# Replacements in a minibinder against cilia- and flagella-associated protein 161

The starting design was a 77-residue minibinder that lay with its second and third helices against cilia- and flagella-associated protein 161 from Euacanthomorphacea, or possibly one domain of it. All structures and outcomes here were computed, and none has been confirmed by experiment.

Target sequence: MAQRTVFSSNVKVGNWNEELLRQEESKKAYLDKKERGQLVTQKIDFLKQNMLGPVNLSITTDGRLHFGDVVMLVNMGGENRECSAVSINADVNNLIRIPSPGIQSPCGVSAGRGILPCRRTAFIITSVDRSPEGSTLLYEQSFALTTTSGFARGLYLTSDIKSFGKCALISRLQEVTLVEEGSFLSWWKIVHFDPQERLEYEGQPVPADVKVVIIHCKTNQALAVMGDHIRLGMTTYGKEYEVTAHTFLDSHKVEEDKNHWILCNPDPAGAGLVPLDHPESADDNKEPTQGNTDGI

Starting design: SRLSREDRRFIRRVRRRLRRLRRRRRRRGDDDDYFTDSERTLFILFRPFERLSRGDEDTDQDEMELIMEMRDIIRSQ

Modelled complex:
């Protein structure tokens, strides 16, 4: 040790003492954060554990949707059967920069392949017109979708007309977000998936577990899942897709599979929900999104 | 904010590992299924480390604390 000294022993000793004290101070601060659970990895693990915590979906006895029901919003993936569910997509980078005990708001959504009921995937059918709890949701009736209370904070699924600074990250279409305060921008309605049936079905009860289109009331754009891939900061499993509000019409003016959703309650017949990370279907689509973003 | 020789060597090793992982991802597309949890966590930690090294403000983060966290991840593999 002393043989490697280039400077005078007094100067070297003083510099070593300052450096050792700095190193000890940093090590002490690190261990203190680790003991308090404030390391970045500990915050990420806490977020994952809470967001993947199980949630019971509402049970229907009449086969219909009701205000107050806890549901999942599932797109069945068309012919390819790439099923996905609307999910909370909190930005992990904000967690690293700003300490927080829970999810940040406003925050994003994505369509995840993990379609088991949890805090991340559970939404509540919420009244915007003073319809009582337990009353039946009707076709064309305005309603809101909120995340569960507690860790998921009861946030409102919200959208607005796209603009330069207010659009979906990858597709640049109309964005969908989660916000703390409900407003007219948080109003949605259910329409029958077949446009020719919509007049007949207006005002009728919406059945659970049937294919529907979910329309944003202010903009008349339909909730959509995009085939684009988004890295999700809350989980390391599988592909996640961008969610937008944009109506995709075929040549017959009928909404495409991207706009078709099922509001899932547990099936009384025991059909179940599509499993998380379905292995046979997950590997069949090899057309990845070409993104330059490395962030989460 | 002054890194030792050992810490600089460690960071160079991490940077090299992350470059290899980015190369694999470009060949296979942007699919997170190809990363382990530890590899993904290294990506998450390295970005704020680089920002702090440039002098960007972050009230809760310190270069040495991020290095210690990355060392712990690699030791746990």
């Amino acid at each position: 040790m002393a043989q490697r000294t280039v400077f005078s022993s007094n100067v070297k000793v003083g510099n070593w003492n300052e450096e050792l004290l700095r190193q000890e101070e940093s090590k002490k601060a690190y261990l203190d954060k680790k003991e308090r659970g404030q390391l970045v990895t500990q915050k990420i693990d806490f977020l994952k554990q809470n967001m993947l915590g199980p949630v019971n979906l509402s049970i229907t006895t009449d086969g219909r949707l009701h205000f107050g029901d806890v549901v999942m919003l599932v797109n069945m993936g068309g012919e390819n059967r790439e099923c996905s569910a609307v999910s909370i997509n909190a930005d992990v980078n904000n967690l690293i920069r700003i300490p927080s005990p829970g999810i940040q708001s406003p925050c994003g959504v994505s369509a995840g392949r993990g379609i088991l009921p949890c805090r991340r995937t559970a939404f509540i059918i919420t009244s915007v017109d003073r319809s009582p709890e337990g009353s039946t949701l009707l076709y064309e009736q305005s309603f809101a979708l909120t995340t569960t209370s507690g860790f998921a904070r009861g946030l409102y699924l919200t959208s607005d007309i796209k603009s330069f600074g207010k659009c979906a990250l990858i597709s640049r279409l109309q964005e969908v977000t989660l916000v703390e305060e409900g407003s007219f921008l948080s109003w949605w309605k259910i329409v029958h998936f077949d446009p020719q049936e919509r007049l007949e079905y207006e005002g009728q009860p919406v059945p659970a577990d049937v294919k529907v289109v979910i329309i944003h009331c202010k903009t008349n754009q339909a909730l959509a899942v995009m085939g684009d891939h988004i890295r999700l900061g809350m989980t390391t499993y599988g592909k996640e897709y961008e969610v937008t509000a944009h109506t995709f019409l075929d040549s017959h003016k009928v909404e495409e599979d991207k706009n078709h959703w099922i509001l899932c309650n547990p099936d009384p017949a025991g059909a179940g929900l599509v499993p998380l990370d379905h292995p046979e279907s997950a590997d069949d689509n090899k057309e990845p999104t070409q993104g330059n973003t490395d962030g989460i | 904010s002054r890194l030792s020789r050992e810490d600089r060597r460690f960071i160079r090793r991490v940077r090299r590992r992350l470059r290899r992982l980015r190369r694999r991802r470009r060949r296979r597309g942007d699919d997170d299924d190809y990363f382990t949890d530890s590899e993904r966590t290294l990506f998450i930690l390295f970005r704020p480390f680089e920002r702090l090294s440039r002098g960007d403000e972050d009230t809760d983060q310190d270069e040495m604390e991020l290095i210690m966290e990355m060392r712990d991840i690699i030791r746990s593999q």

In helix 2, the binder's Thr41, Ile44, Leu45 and Pro48 covered a largely nonpolar surface formed by the target's Val40, Thr41, Ile44, Val92 and Ile96. Helix 3 ran along the target's Ser26, Lys27, Tyr30 and Lys33, and its Glu69 hydrogen-bonded to the backbone of the target's Val40 and Thr41.

## L45R

The binder's Leu45, in helix 2, packed against the target's Val40. With arginine there, predicted affinity decreased relative to the starting design. No reliable pose emerged, but a charged group was probably a poor partner for valine.

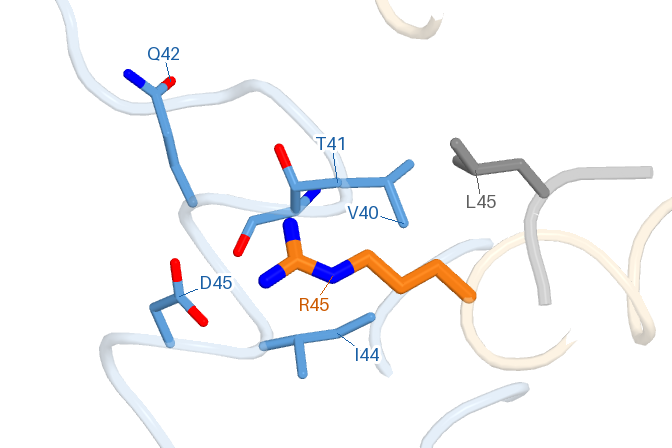
L45R overlaid on the earlier pose near the target's Val40 and Thr41, with the old side chain gray, the new one orange and target residues blue. Here and below, any dashes link polar atoms that lie close in one sampled model; the text goes by what most predictions agree on, which may be fewer bonds.

## L45S

Serine was the next replacement for the leucine on the target's Val40. This mutant was expected to be a weaker binder. Its placement was also uncertain; a small polar side chain presumably could not cover the valine.

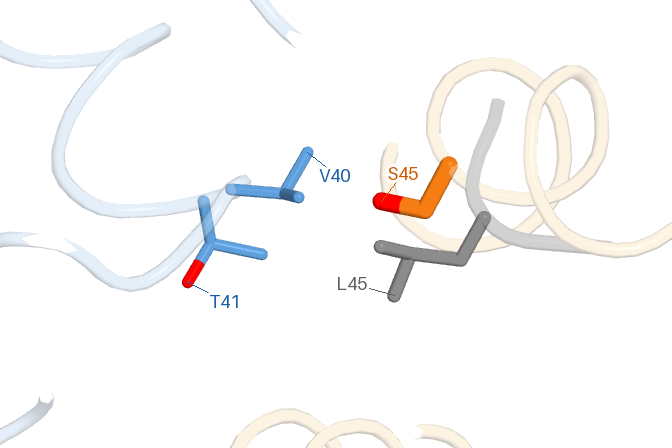
L45S overlaid on the earlier pose, with the target's Val40 and Thr41.

## L45E

Glutamate put a negative charge in place of the same leucine. It was expected to reduce affinity, again without a dependable pose. Positive, neutral and negative polar residues had fared alike, suggesting a need for hydrophobic contact, and Leu45 stayed.

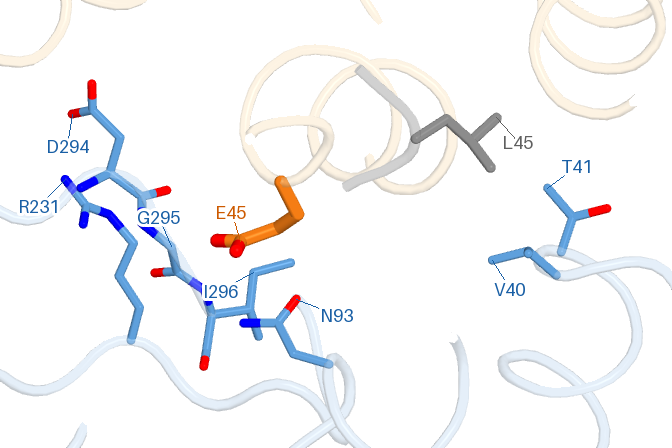
L45E overlaid on the earlier pose, with target residues including Val40, Thr41 and Asn93.

## I44Y

The binder's Ile44, in helix 2, rested on the target's Ile44 and Val92. Tyrosine left predicted affinity about the same and was not kept. It retained both contacts and reached the target's Met234, packing on it and hydrogen-bonding to its backbone. However, the binder shifted and its Pro48 left the target's Ile96, so gains and losses may have cancelled.

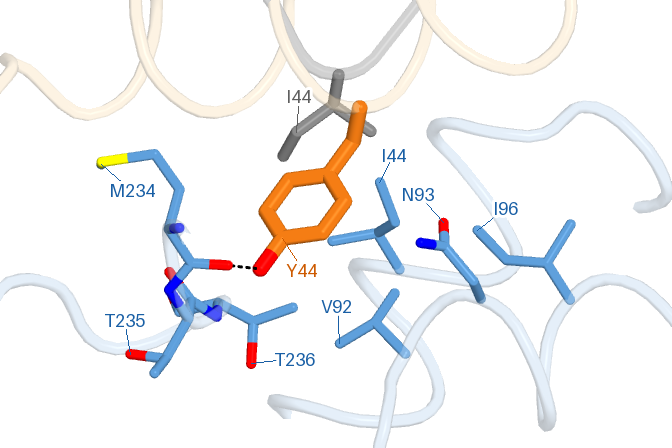
I44Y with target residues including Ile44, Val92 and Met234.

## D60L

The backbone of the binder's Asp60, in helix 3, hydrogen-bonded to the target's Lys33. Replacement with leucine was expected to enhance affinity greatly, and this mutant became the best design so far.

Leu60 itself only grazed the target's Arg22. The binder settled differently, with its Leu45 also touching the target's Thr41, and its Asp62 packing on the target's Ile96 and forming a salt bridge with Arg97. The benefit likely came from this repositioning more than from the leucine's own contact.

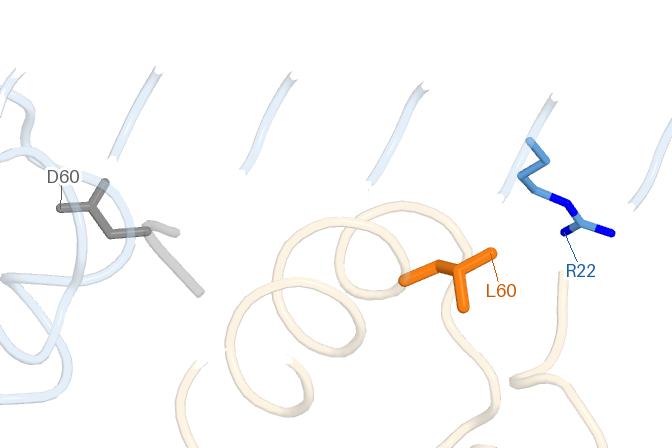
D60L near the target's Arg22, with the old binder overlaid on the new pose.

## R40L

In the D60L design, Arg40 of binder helix 2 lay against the target's Met234, Thr236 and Gly238, close to the like charge of Lys48. Predicted affinity decreased with leucine, so arginine stayed. The pose moved, and Leu40 met the target's Leu232, Thr235 and Thr236. Losing the long side chain's fit against Met234 and Gly238 may have outweighed any relief of repulsion.

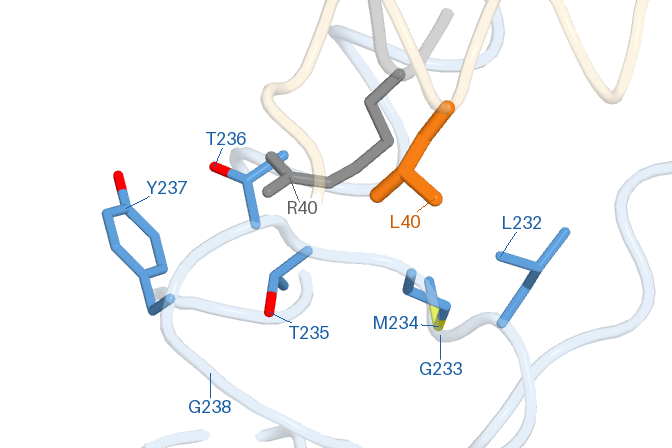
R40L beside the target loop from Leu232 to Gly238.

## R47D

The binder's Arg47, also in helix 2, had no consistent contact with the target. The aspartate mutant was expected to be a stronger binder than the best design so far and was carried forward. Asp47 merely brushed the target's Asn93, so the contacts did not explain the gain.

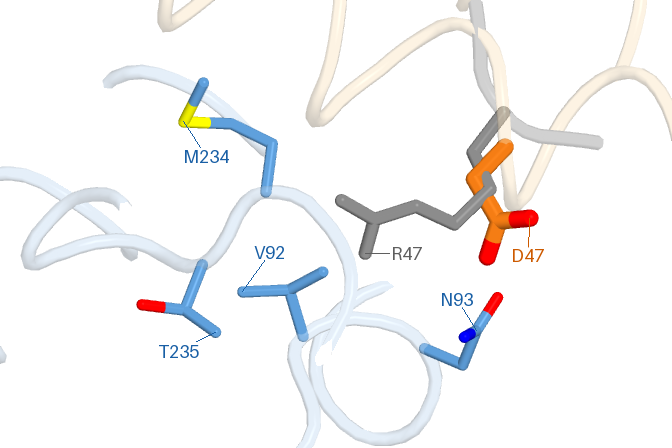
R47D with the target's Val92, Asn93, Met234 and Thr235.

## P48L

Pro48, in binder helix 2, sat against the target's Ile96. Leucine increased predicted affinity and joined D60L and R47D in the best design so far. It packed on the target's Asn93 instead. Leucine offers a longer side chain and the backbone NH that proline lacks, so better packing or a more regular helix could have been responsible.

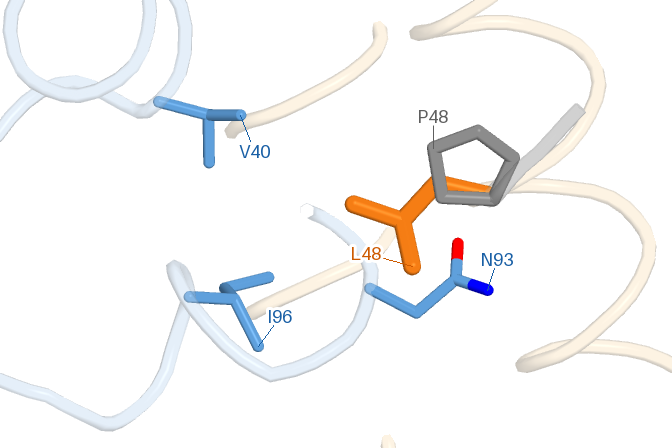
P48L with the target's Val40, Asn93 and Ile96.

## D32W

Asp32, in the binder loop before helix 2, touched the target's Lys239. Tryptophan made little difference to predicted affinity and was set aside. In a shifted pose it lay on the target's Arg113 and Gly114, apparently trading one contact for others of similar value.

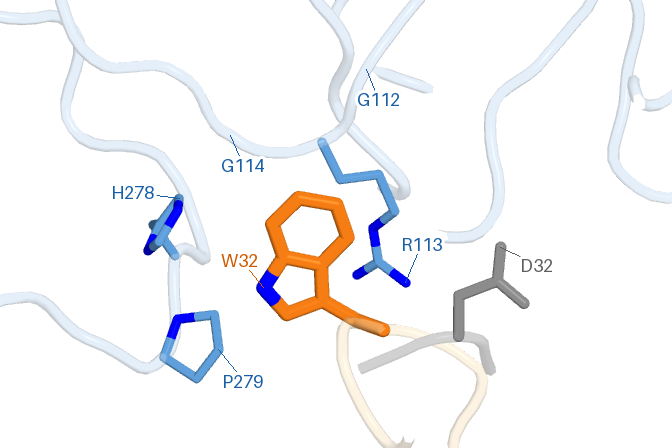
D32W near the target's Arg113 and Gly114, with the old binder overlaid on the new pose.

## L66V

Leu66 of binder helix 3 packed against the target's Val40 and Ile96. The valine mutant was expected to bind about as well as the best design so far, and leucine was retained. The shorter Val66 scarcely reached Ile96. In possible compensation, the binder's Leu48 met the target's Val40, and its Gln61 hydrogen-bonded to the target's Ser26.

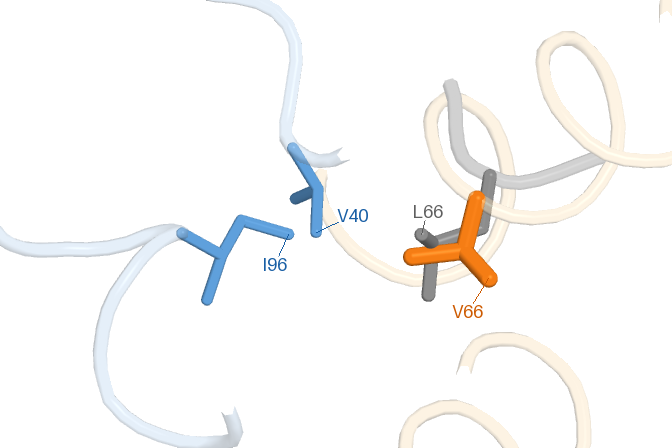
L66V with the target's Val40 and Ile96.

## L66F

Phenylalanine brought an aromatic ring to the same site, where leucine had touched the target's Val40 and Ile96. Predicted affinity decreased sharply, and the replacement was dropped.

Phe66 kept Val40 but exchanged Ile96 for the target's Ile44 and Met234. As the binder moved, its Phe35, Arg40 and Phe43 all lost Met234, although its Ile44 gained that contact and Arg40 reached the target's Thr236. The ring was probably too bulky to fit without disturbing the surrounding packing.

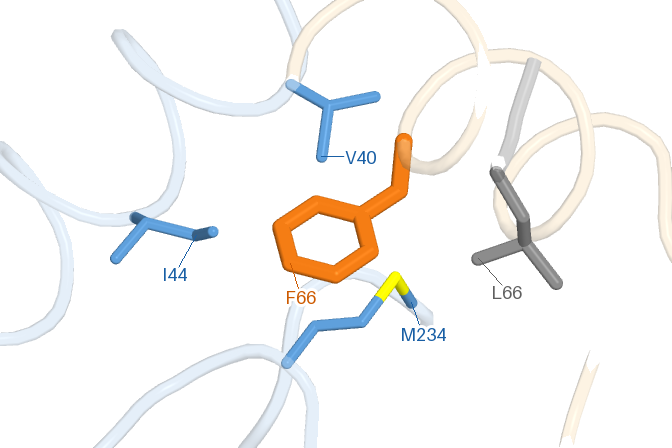
L66F with the target's Val40, Ile44 and Met234, the old binder overlaid on the new pose.

## R40K

In the best design so far, the binder's Arg40 rested on the target's Met234 and Gly238. With lysine, predicted affinity was essentially unchanged, and arginine remained. Lys40 preserved both contacts, while the binder's Arg25 came near the like-charged target Lys239. Together with R40L, this suggested that a long, flexible, basic side chain suited the position.

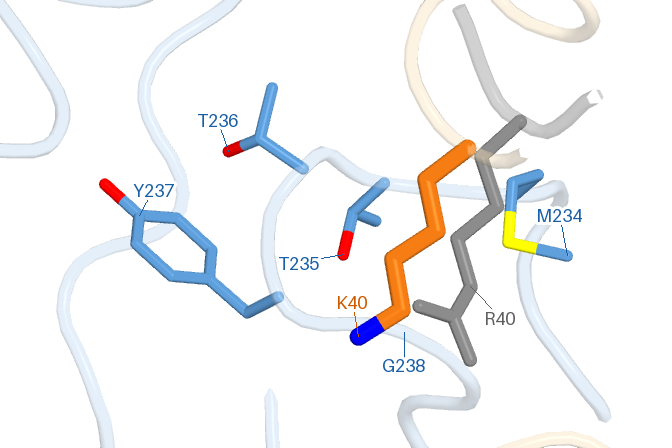
R40K beside the target loop from Met234 to Gly238.

## D32S

Serine replaced the binder's loop residue Asp32, which touched the target's Lys239. The mutant was expected to be neither stronger nor weaker and was not adopted. Ser32 made no lasting contact, while the binder's Leu48 picked up the target's Ile96. With both a large and a small replacement tolerated, position 32 seemed to contribute little.

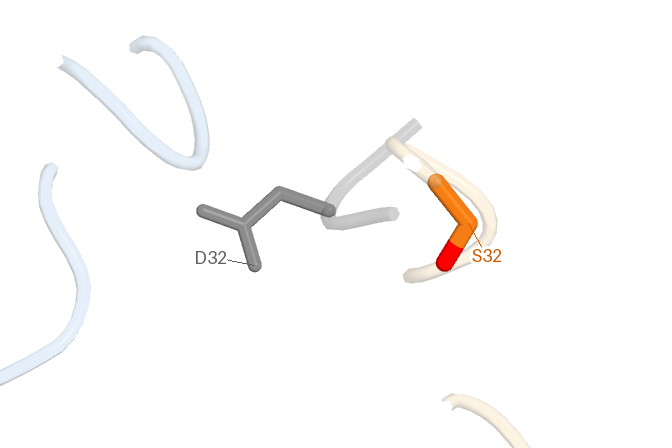
D32S with the old binder overlaid on the new pose and no target residue near enough to draw.

## L66I

The binder's Leu66, against the target's Val40 and Ile96, was exchanged for its isomer isoleucine. Predicted affinity held roughly steady, and Leu66 stayed. Ile66 kept both partners, and the binder's Leu48, Gln61 and Asp72 added contacts with the target's Val40, Ser26 and Tyr30, respectively, to no net effect. The site appeared to accept branched aliphatic residues about equally.

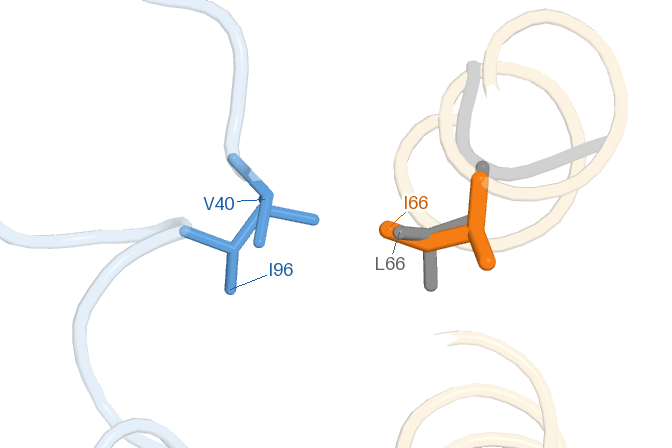
L66I with the target's Val40 and Ile96.

## E65Q

Glu65, in binder helix 3, packed on the target's Lys33 and formed a salt bridge with it. Glutamine was expected to enhance affinity and was kept.

The pose shifted, and Gln65 hydrogen-bonded to Lys33 while packing on the target's Tyr30, Leu39 and Ile96. The binder's Gln61 also gained a hydrogen bond to the target's Ser26. A neutral amide is easier to bury than a carboxylate, which may have let it nestle among nonpolar residues while keeping its polar partner.

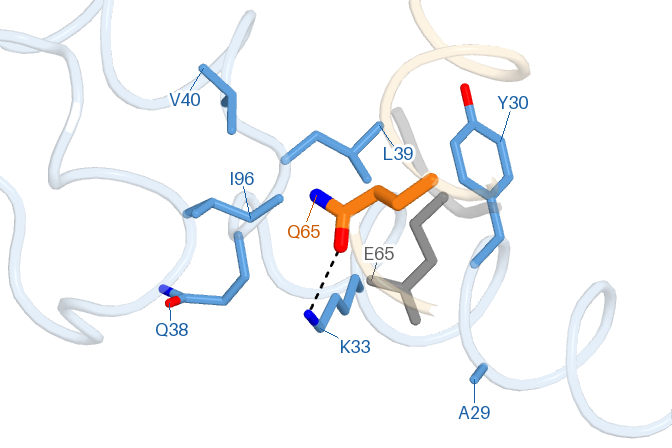
E65Q with target residues including Tyr30, Lys33, Leu39 and Ile96.

## The final design and what the target favors

The best design overall carried R47D+P48L+D60L+E65Q. It was expected to be a much stronger binder than the starting design, and its interface was modelled with confidence.

Final design: SRLSREDRRFIRRVRRRLRRLRRRRRRRGDDDDYFTDSERTLFILFDLFERLSRGDEDTLQDEMQLIMEMRDIIRSQ

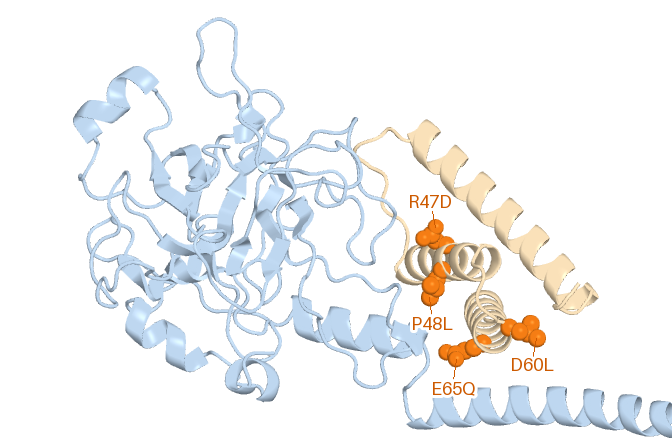
The final complex, with the target pale blue, the binder pale orange and side chains that differ from the start as orange spheres.

The predictions favored hydrophobic cover for the target's Val40 and Ile96: leucine at binder position 45, and leucine, isoleucine or valine at 66. Beside them, neutral glutamine at 65 did better than glutamate. The binder's Phe35, Arg40, Phe43 and Ile44 gathered on the target's Met234, with arginine or lysine preferred at 40.

Polar contacts surrounded this core, though their individual worth went untested. The binder's Glu69 held the target backbone at Val40 and Thr41, and its Asp37, Asp62 and Asp72 paired with the target's Lys48, Arg97 and Lys34, respectively.

Leucine at binder positions 48 and 60 and aspartate at 47 were also favored, the latter two with almost no direct contact, while position 32 was permissive. The predictions argued against polar or charged residues at 45, leucine at 40 and, most strongly, phenylalanine at 66.